Engineer: The target is a DUF1840 domain-containing protein from Pseudomonadota, possibly a single domain of it, and the binder is a nanobody, numbered sequentially along its chain.

Target: MIITFKSRATADTIMFGDVAKDLLSLMGKAFEPRGIITLEQLPDAIARLREAAERSRAAQRGQPEPDDVDPARAPVPVSLAQRAVPLIEQLERSLRASQPVIWES

Starting nanobody: EVQLQASGGGFVQPGGSLRLSCAASGATASSYDMGWFRQAPGKEREFVSAILGGGGGGHYYADSVKGRFTISRDNSKNTVYLQMNSLRAEDTATYYCAWVPVFGSTSGGPYWGQGTQVTVSS

This is the structural model for those sequences.
């Protein structure tokens, strides 16, 4: 399915259902075809997604100095951080505007 | 504007194979997650497979097609493929490709292609 995250404060954010399921799980939400991130839940949801995004970005950005490189270390695949960026922006704008974020299929 | 052209459908016997293609114009493939859905007559459209954009290349499959179908992409041709092996009668459907933006943008999509018919019958 395709999931749309909606807020009165922003334009929509659209993703495939399995991507949305992964991001909702990070925010502590079970995947359902529709739901809500309430105003009270937004700060924790944002914090969880930002932490996951920063961990992935640090791994990707943490190209080591040449003299301390583990040469067997593989590049990190495209991280969940890239998928999360537009959603984090939507959640942050929604929090600033005191609006919940809903999702639906 | 993004336009999608799905092709490769046809008539095949059970156990056979088909390869679907979905070519895009007006978009850069690496900026989109790309997927396949199918709809049989009288049924709801169901998810089949998706391949993620953005360079990392994650992919997903519906349980009913795991091990039989393989999704892939060729970014130089702006094309996503669905290799369908070990086809069964229950795979008979119209197959639709869909493209969904990955990064930074709140505009556009989902974009849908025209369907391509897959018929699996003796």
């Amino acid at each position: 399915m395709i999931i749309t995250f909606k807020s009165r404060a922003t334009a929509d954010t659209i993703m495939f259902g399995d991507v949305a399921k992964d991001l909702l799980s990070l925010m502590g939400k079970a995947f359902e075809p529709r739901g809500i991130i309430t105003l009270e839940q937004l700060p924790d949801a944002i914090a969880r997604l930002r932490e996951a995004a920063e961990r992935s970005r640090a791994a990707q950005r943490g190209q080591p100095e040449p003299d301390d490189v583990d040469p067997a270390r593989a590049p990190v695949p495209v991280s969940l951080a890239q998928r999360a960026v537009p959603l984090i922006e939507q959640l942050e704008r929604s929090l600033r505007a005191s609006q919940p974020v809903i999702w639906e299929s | 504007e993004v336009q999608l052209q799905a092709s490769g459908g046809g008539f095949v016997q059970p156990g056979g194979s088909l390869r679907l293609s979905c070519a895009a114009s007006g978009a850069t493939a690496s900026s989109y997650d790309m997927g396949w859905f199918r709809q049989a007559p009288g049924k709801e459209r169901e998810f089949v497979s998706a391949i993620l954009g953005g360079g990392g290349g994650g992919h997903y499959y519906a349980d009913s097609v795991k091990g039989r179908f393989t999704i892939s992409r060729d970014n130089s041709k702006n094309t996503v493929y669905l290799q369908m092996n070990s086809l069964r009668a229950e795979d008979t459907a119209t197959y639709y490709c869909a493209w969904v933006p990955v990064f930074g943008s709140t505009s556009g999509g989902p974009y849908w292609g025209q369907g391509t018919q897959v018929t699996v019958s003796s």

What does the site look like?

Analyst: It combines strand residues, including target Ile2, Ile14 and Phe16, with helix residues such as Val19, Gln82 and Arg83. All structures and binding effects here are model predictions, so experiments might show otherwise.

Engineer: The first round is G35R/F103Y. Does it enhance affinity, reduce it or leave it alone?

Analyst: It sharply reduces predicted affinity. In the starting binder, CDR1 Gly35 grazes target Phe16 and CDR3 Phe103 rests against Gln82. The variant has no reliable pose. Arginine may crowd Phe16, but the tyrosine could also contribute.

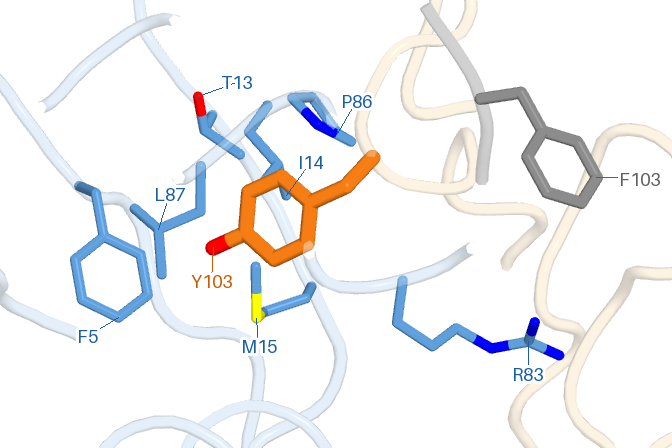
F103Y overlaid on the earlier pose near target Arg83 and Pro86, with the old side chain gray, the new orange and target residues blue. Dashes in these pictures mark polar contacts in a single prediction; the text follows the consensus of the predictions, so the two can differ.

Engineer: A colleague expects M34T/T106D to bind more poorly than the parent sequence. Do you agree?

Analyst: No, predicted binding is comparable. CDR1 position 34 only brushes target Phe16 either way. In CDR3, Asp106 reaches target Ala11 where threonine has no lasting contact, without evident benefit.

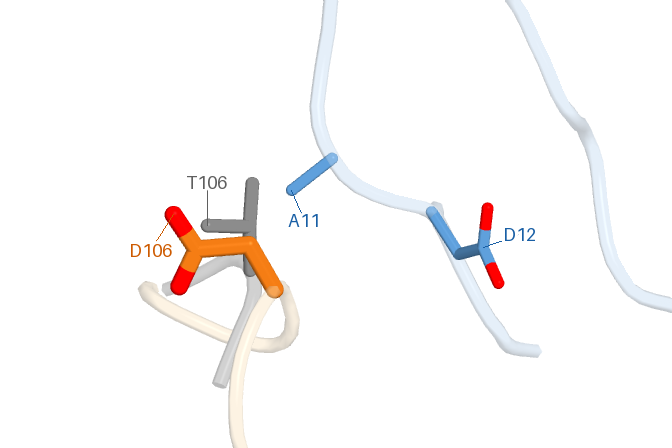
T106D beside target Ala11 and Asp12.

Engineer: Is the nanobody better or worse off with G35N/G53N?

Analyst: Much worse, by prediction. The parent's CDR2 Gly53 hydrogen-bonds through its backbone to target Arg83, while the variant cannot be placed confidently. Either glycine may occupy a spot too tight for asparagine.

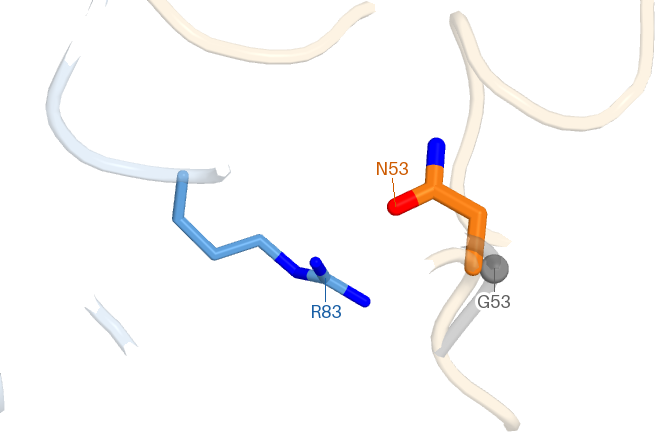
G53N overlaid on the earlier pose near target Arg83.

Engineer: Does G35S/G55Q gain or lose affinity?

Analyst: It loses predicted affinity. Ser35 presses on target Phe16, and CDR2 Gln55 skims Gln60 and Val78. Meanwhile, binder Phe37, Ala50 and Leu52 lose contact with Ile2, Phe16 and Val19 respectively, suggesting that added bulk disturbs the hydrophobic fit.

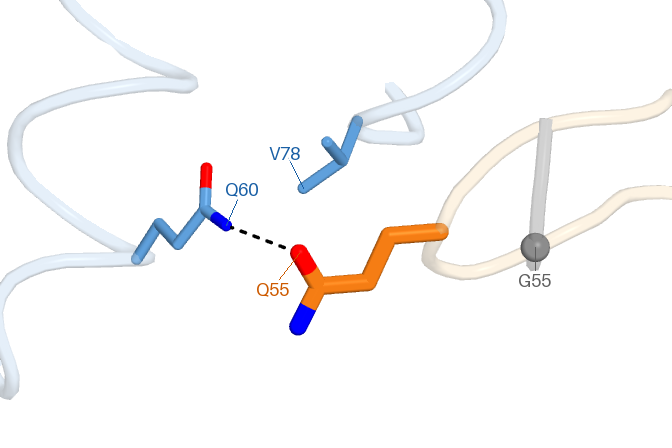
G55Q near target Gln60 and Val78.

Engineer: How would you categorise D33S/M34Y?

Analyst: As strongly affinity-reducing in the model, with no dependable pose. The parent's CDR1 Asp33 lies against target Phe16 and forms a salt bridge with Arg83. Serine cannot supply that charge, though the bulky Tyr34 may also matter.

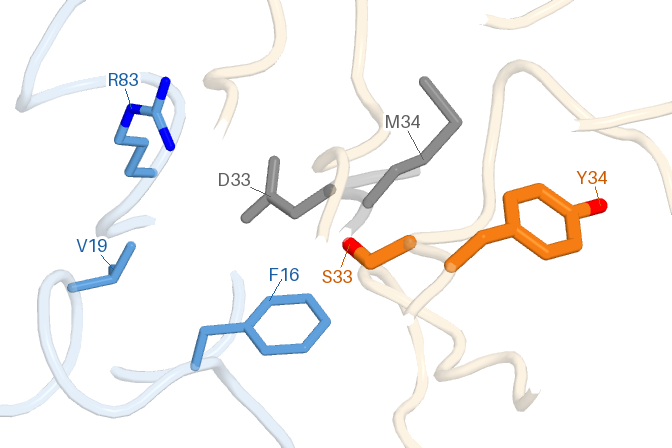
D33S/M34Y with target Phe16, Val19 and Arg83.

Engineer: Is it true that V102I/G104Q binds more poorly?

Analyst: No, it is predicted to bind more strongly and becomes the parent sequence. In CDR3, Ile102 keeps valine's contact with target Arg83, while Gln104 reaches Asp12 and Thr13, which glycine does not. That added surface plausibly outweighs binder Phe103 leaving Gln82.

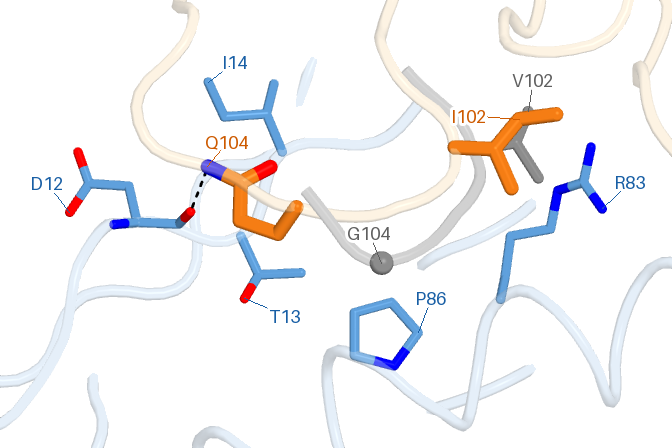
V102I/G104Q with target Asp12, Thr13 and Arg83.

Engineer: Is binding better or worse with A98G/P110S?

Analyst: Far worse in the prediction, and the pose is uncertain. In the parent's CDR3, Ala98 grazes target Phe16 and Pro110 covers Ile2 and Ile14. Both substitutions remove nonpolar surface and may loosen the loop.

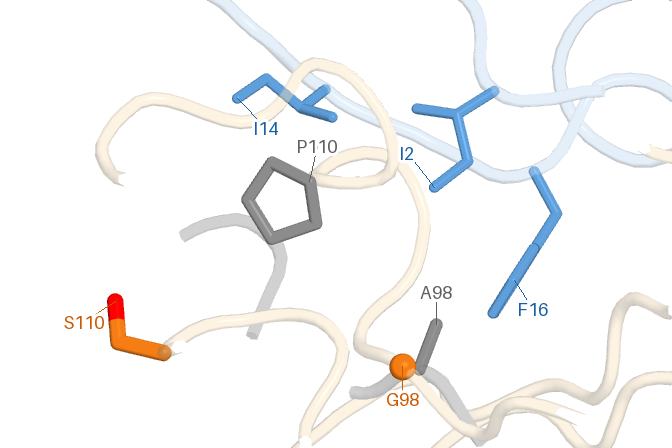
A98G/P110S overlaid on the earlier pose near target Ile2, Ile14 and Phe16.

Engineer: Does M34G/V100L gain or lose affinity?

Analyst: It gains predicted affinity, and both substitutions carry forward. CDR3 Val100 touches target Ile14 and Phe16; the longer leucine adds Ile2 and Met15, apparently filling this hydrophobic patch better, although Pro110 loses its contacts there. Binder Gln104 gains a hydrogen bond to Ala11's backbone. Position 34 stays marginal, but its share cannot be separated.

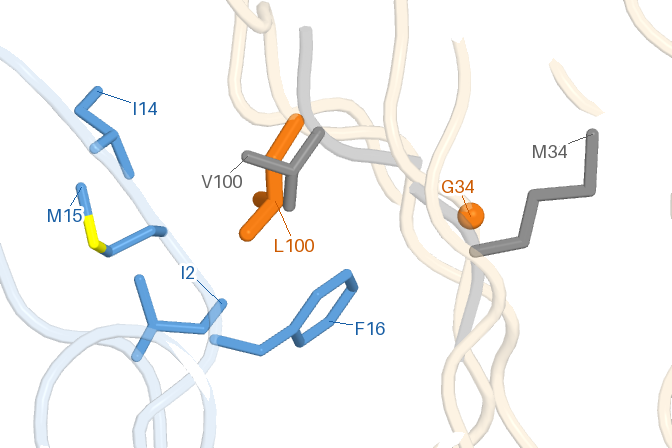
M34G/V100L with target Ile2, Ile14, Met15 and Phe16.

Engineer: Which category fits D33L/G35S?

Analyst: Affinity-reducing, by a large predicted margin, with no trustworthy pose. Leucine cannot form Asp33's salt bridge to target Arg83, and serine again adds bulk beside Phe16. Either could be responsible.

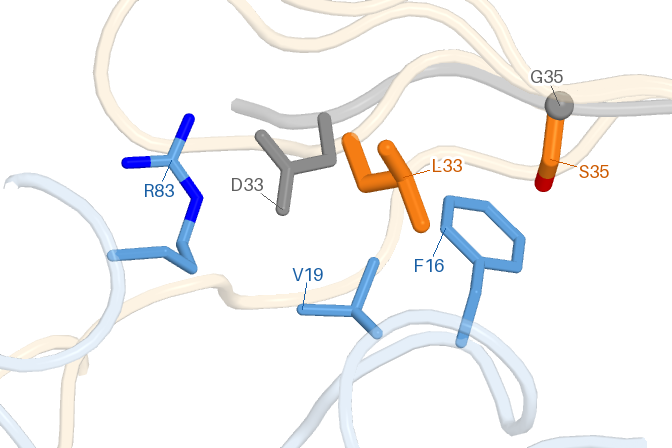
D33L/G35S overlaid on the earlier pose near target Phe16, Val19 and Arg83.

Engineer: My colleague thinks G56R/G109R weakens binding. Does it?

Analyst: No, modelled binding is similar, so the parent stays. CDR2 Arg56 loses glycine's backbone hydrogen bond to target Gln82, and CDR3 position 109 still only skims Ile14. New contacts from binder Pro101 to Ile14 and Pro110 to Ile2 may compensate.

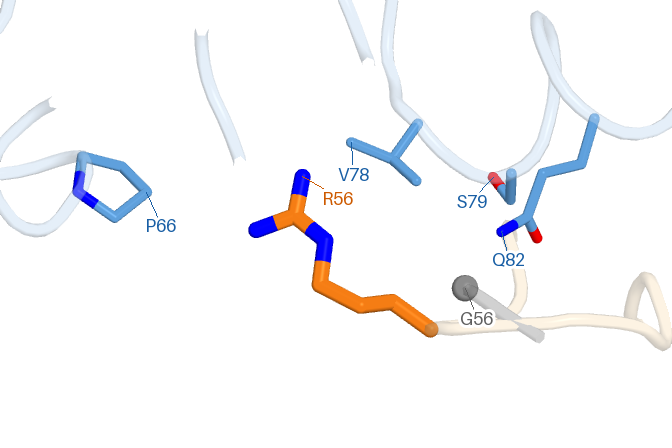
G56R near target Val78, Ser79 and Gln82.

Engineer: Better or worse with L100E/I102L?

Analyst: Predicted binding is much worse. Glu100 keeps target Ile14 and Phe16 but loses Ile2 and Met15, and burying a carboxylate among nonpolar residues is probably costly. Leu102 adds a backbone hydrogen bond to Arg83 without rescuing the pair.

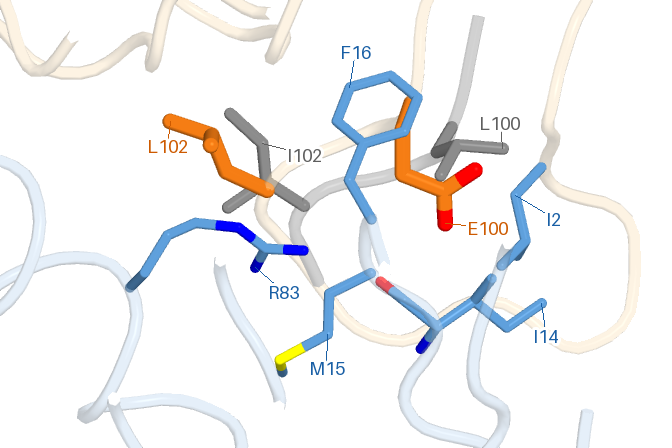
L100E/I102L with target Ile2, Ile14, Phe16 and Arg83.

Engineer: Is L52Y/G109I a gain or a loss?

Analyst: A large predicted loss. CDR2 Leu52 meets target Val19 and Ser79, whereas tyrosine meets Phe16, Val19 and Arg83. Binder Tyr60 loses Val19, and Ile109 has no persistent contact. The ring may crowd its neighbours despite touching more of the target.

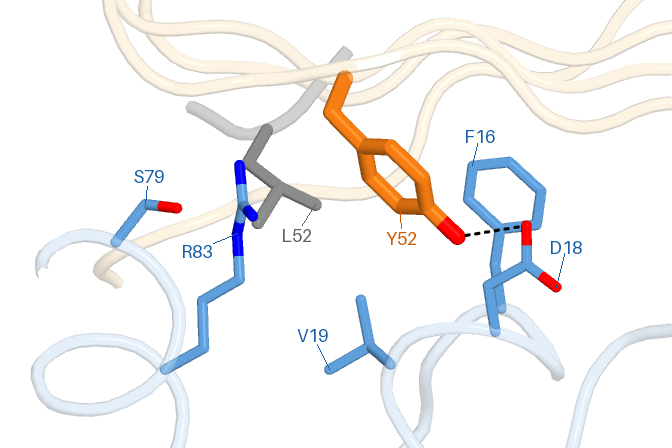
L52Y among target Phe16, Val19, Ser79 and Arg83.

Engineer: Where does G55D/L100K fall?

Analyst: It is predicted to reduce affinity greatly, leaving no convincing pose. Lysine likely suits Leu100's hydrophobic patch as poorly as glutamate. Asp55 also adds charge where glycine brushes target Gln82.

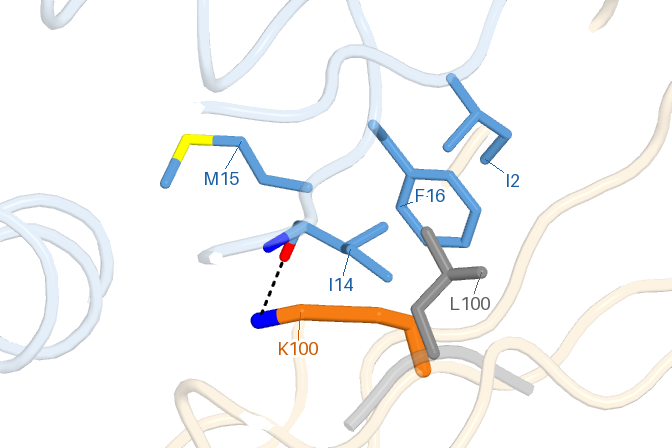
L100K with target Ile2, Ile14, Met15 and Phe16.

Engineer: Would my colleague be right that L52A/T106N binds more poorly?

Analyst: Yes, according to the prediction. Ala52 loses target Val19 and only grazes Ser79, while position 106 stays off the target either way. Alanine is probably too short.

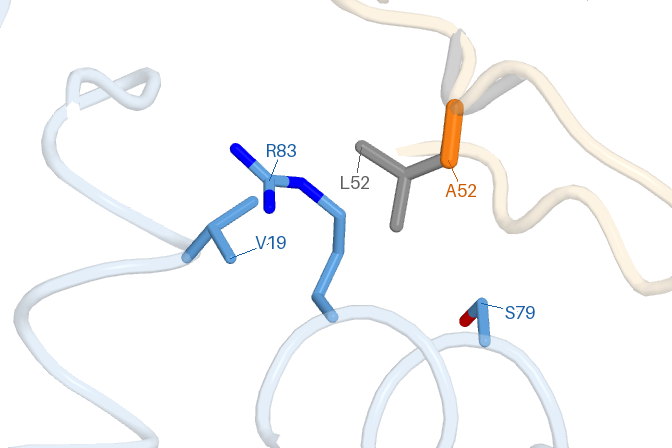
L52A near target Val19, Ser79 and Arg83.

Engineer: With A50Q/L100Y, does the nanobody hold the target more tightly or less tightly than the parent sequence?

Analyst: Much less tightly in the model, with no settled pose. The parent's CDR2 Ala50 and CDR3 Leu100 both touch target Phe16, so larger, more polar replacements may overfill that space.

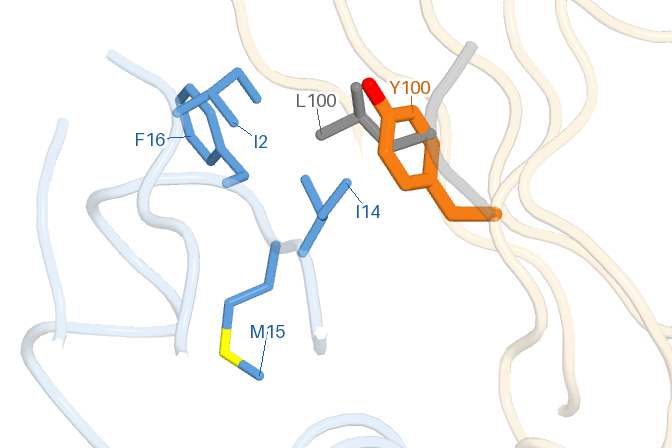
L100Y with target Ile2, Ile14, Met15 and Phe16.

Engineer: Does I102Q/Q104H gain or lose?

Analyst: Neither; predicted affinity is about unchanged, and the parent stays. Gln102 keeps target Arg83 and adds a backbone hydrogen bond to it. His104 still touches Ala11 but loses Asp12 and the hydrogen bonds to Ala11 and Thr13. The effects may cancel.

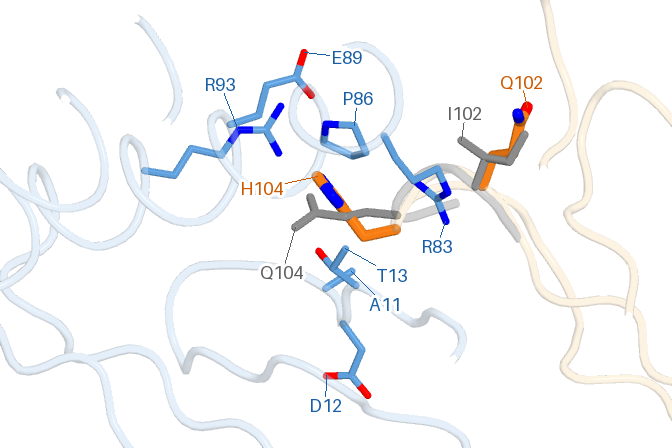
I102Q/Q104H near target Ala11, Asp12, Thr13 and Arg83.

Engineer: How do you classify D33N/G55A?

Analyst: As affinity-reducing in the prediction. Asn33 retains target Phe16 but loses the Arg83 salt bridge, and binder Ile102 also leaves Arg83. New hydrogen bonds from Ala55's backbone to Gln82 and Tyr60 to Arg83 do not make up the difference. Since asparagine resembles aspartate in shape, charge probably matters.

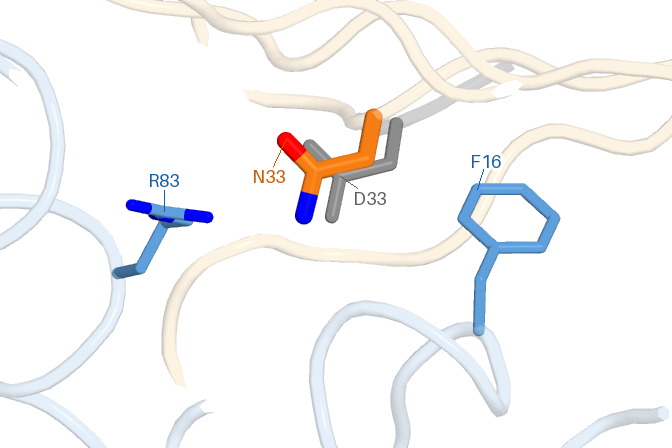
D33N with target Phe16 and Arg83.

Engineer: Is L52V/G109K a poorer binder than the parent?

Analyst: No, it is predicted to bind more strongly, and it is kept. Val52 holds target Val19 while releasing Ser79, and Lys109 merely skims Ile14. Binder Pro101 and Pro110 gain Ile14 and Ile2, but they also do so with G56R/G109R, so the contacts do not fully explain the improvement.

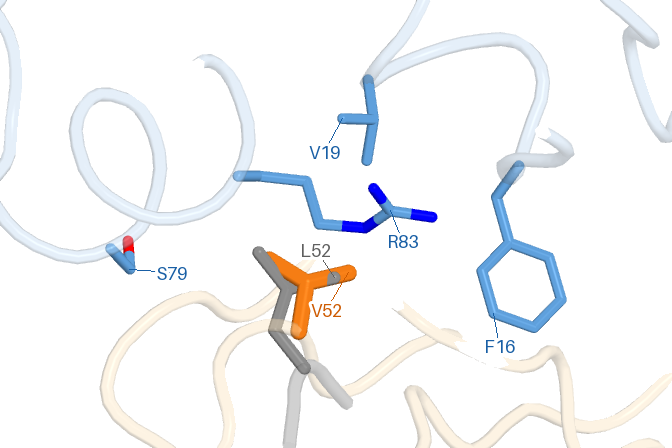
L52V near target Phe16, Val19, Ser79 and Arg83.

Engineer: Which design is best overall?

Analyst: The one carrying M34G/L52V/V100L/V102I/G104Q/G109K. It has a confidently modelled interface and is predicted to bind far better than the start.

Final nanobody: EVQLQASGGGFVQPGGSLRLSCAASGATASSYDGGWFRQAPGKEREFVSAIVGGGGGGHYYADSVKGRFTISRDNSKNTVYLQMNSLRAEDTATYYCAWLPIFQSTSGKPYWGQGTQVTVSS

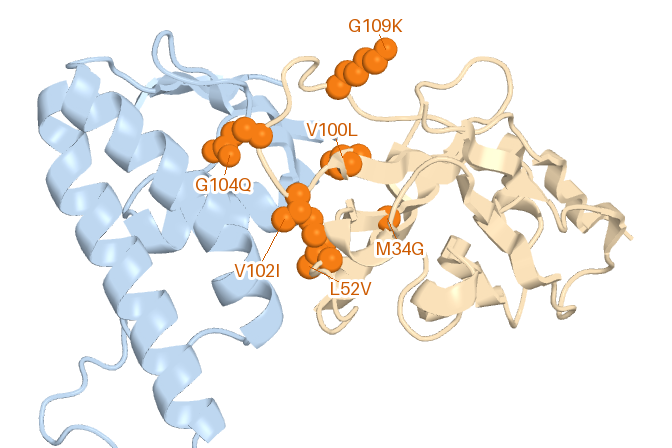
The final complex, with the target pale blue, the binder pale orange and side chains that differ from the start as orange spheres.

Engineer: So what does this target want from a binder?

Analyst: The predictions favor nonpolar cover over target Ile2, Ile14, Met15 and Phe16, from binder Leu100, Ala50, Pro110 and framework Phe37, Phe47 and Trp112. They favor aspartate at 33 to pair with target Arg83, and a medium aliphatic residue at 52 against Val19. Binder Tyr60 holds target Asp18 and Asp22 in both the starting and final designs, while Ile102 meets Arg83 and Gln104 reaches Ala11 and Asp12, both with some tolerance for change.

They disfavor charge or an aromatic ring at 100, losing the charge at 33, tyrosine or alanine at 52, and replacing Gly35 or Gly55. Every substitution comes paired with another, so these preferences remain inferences.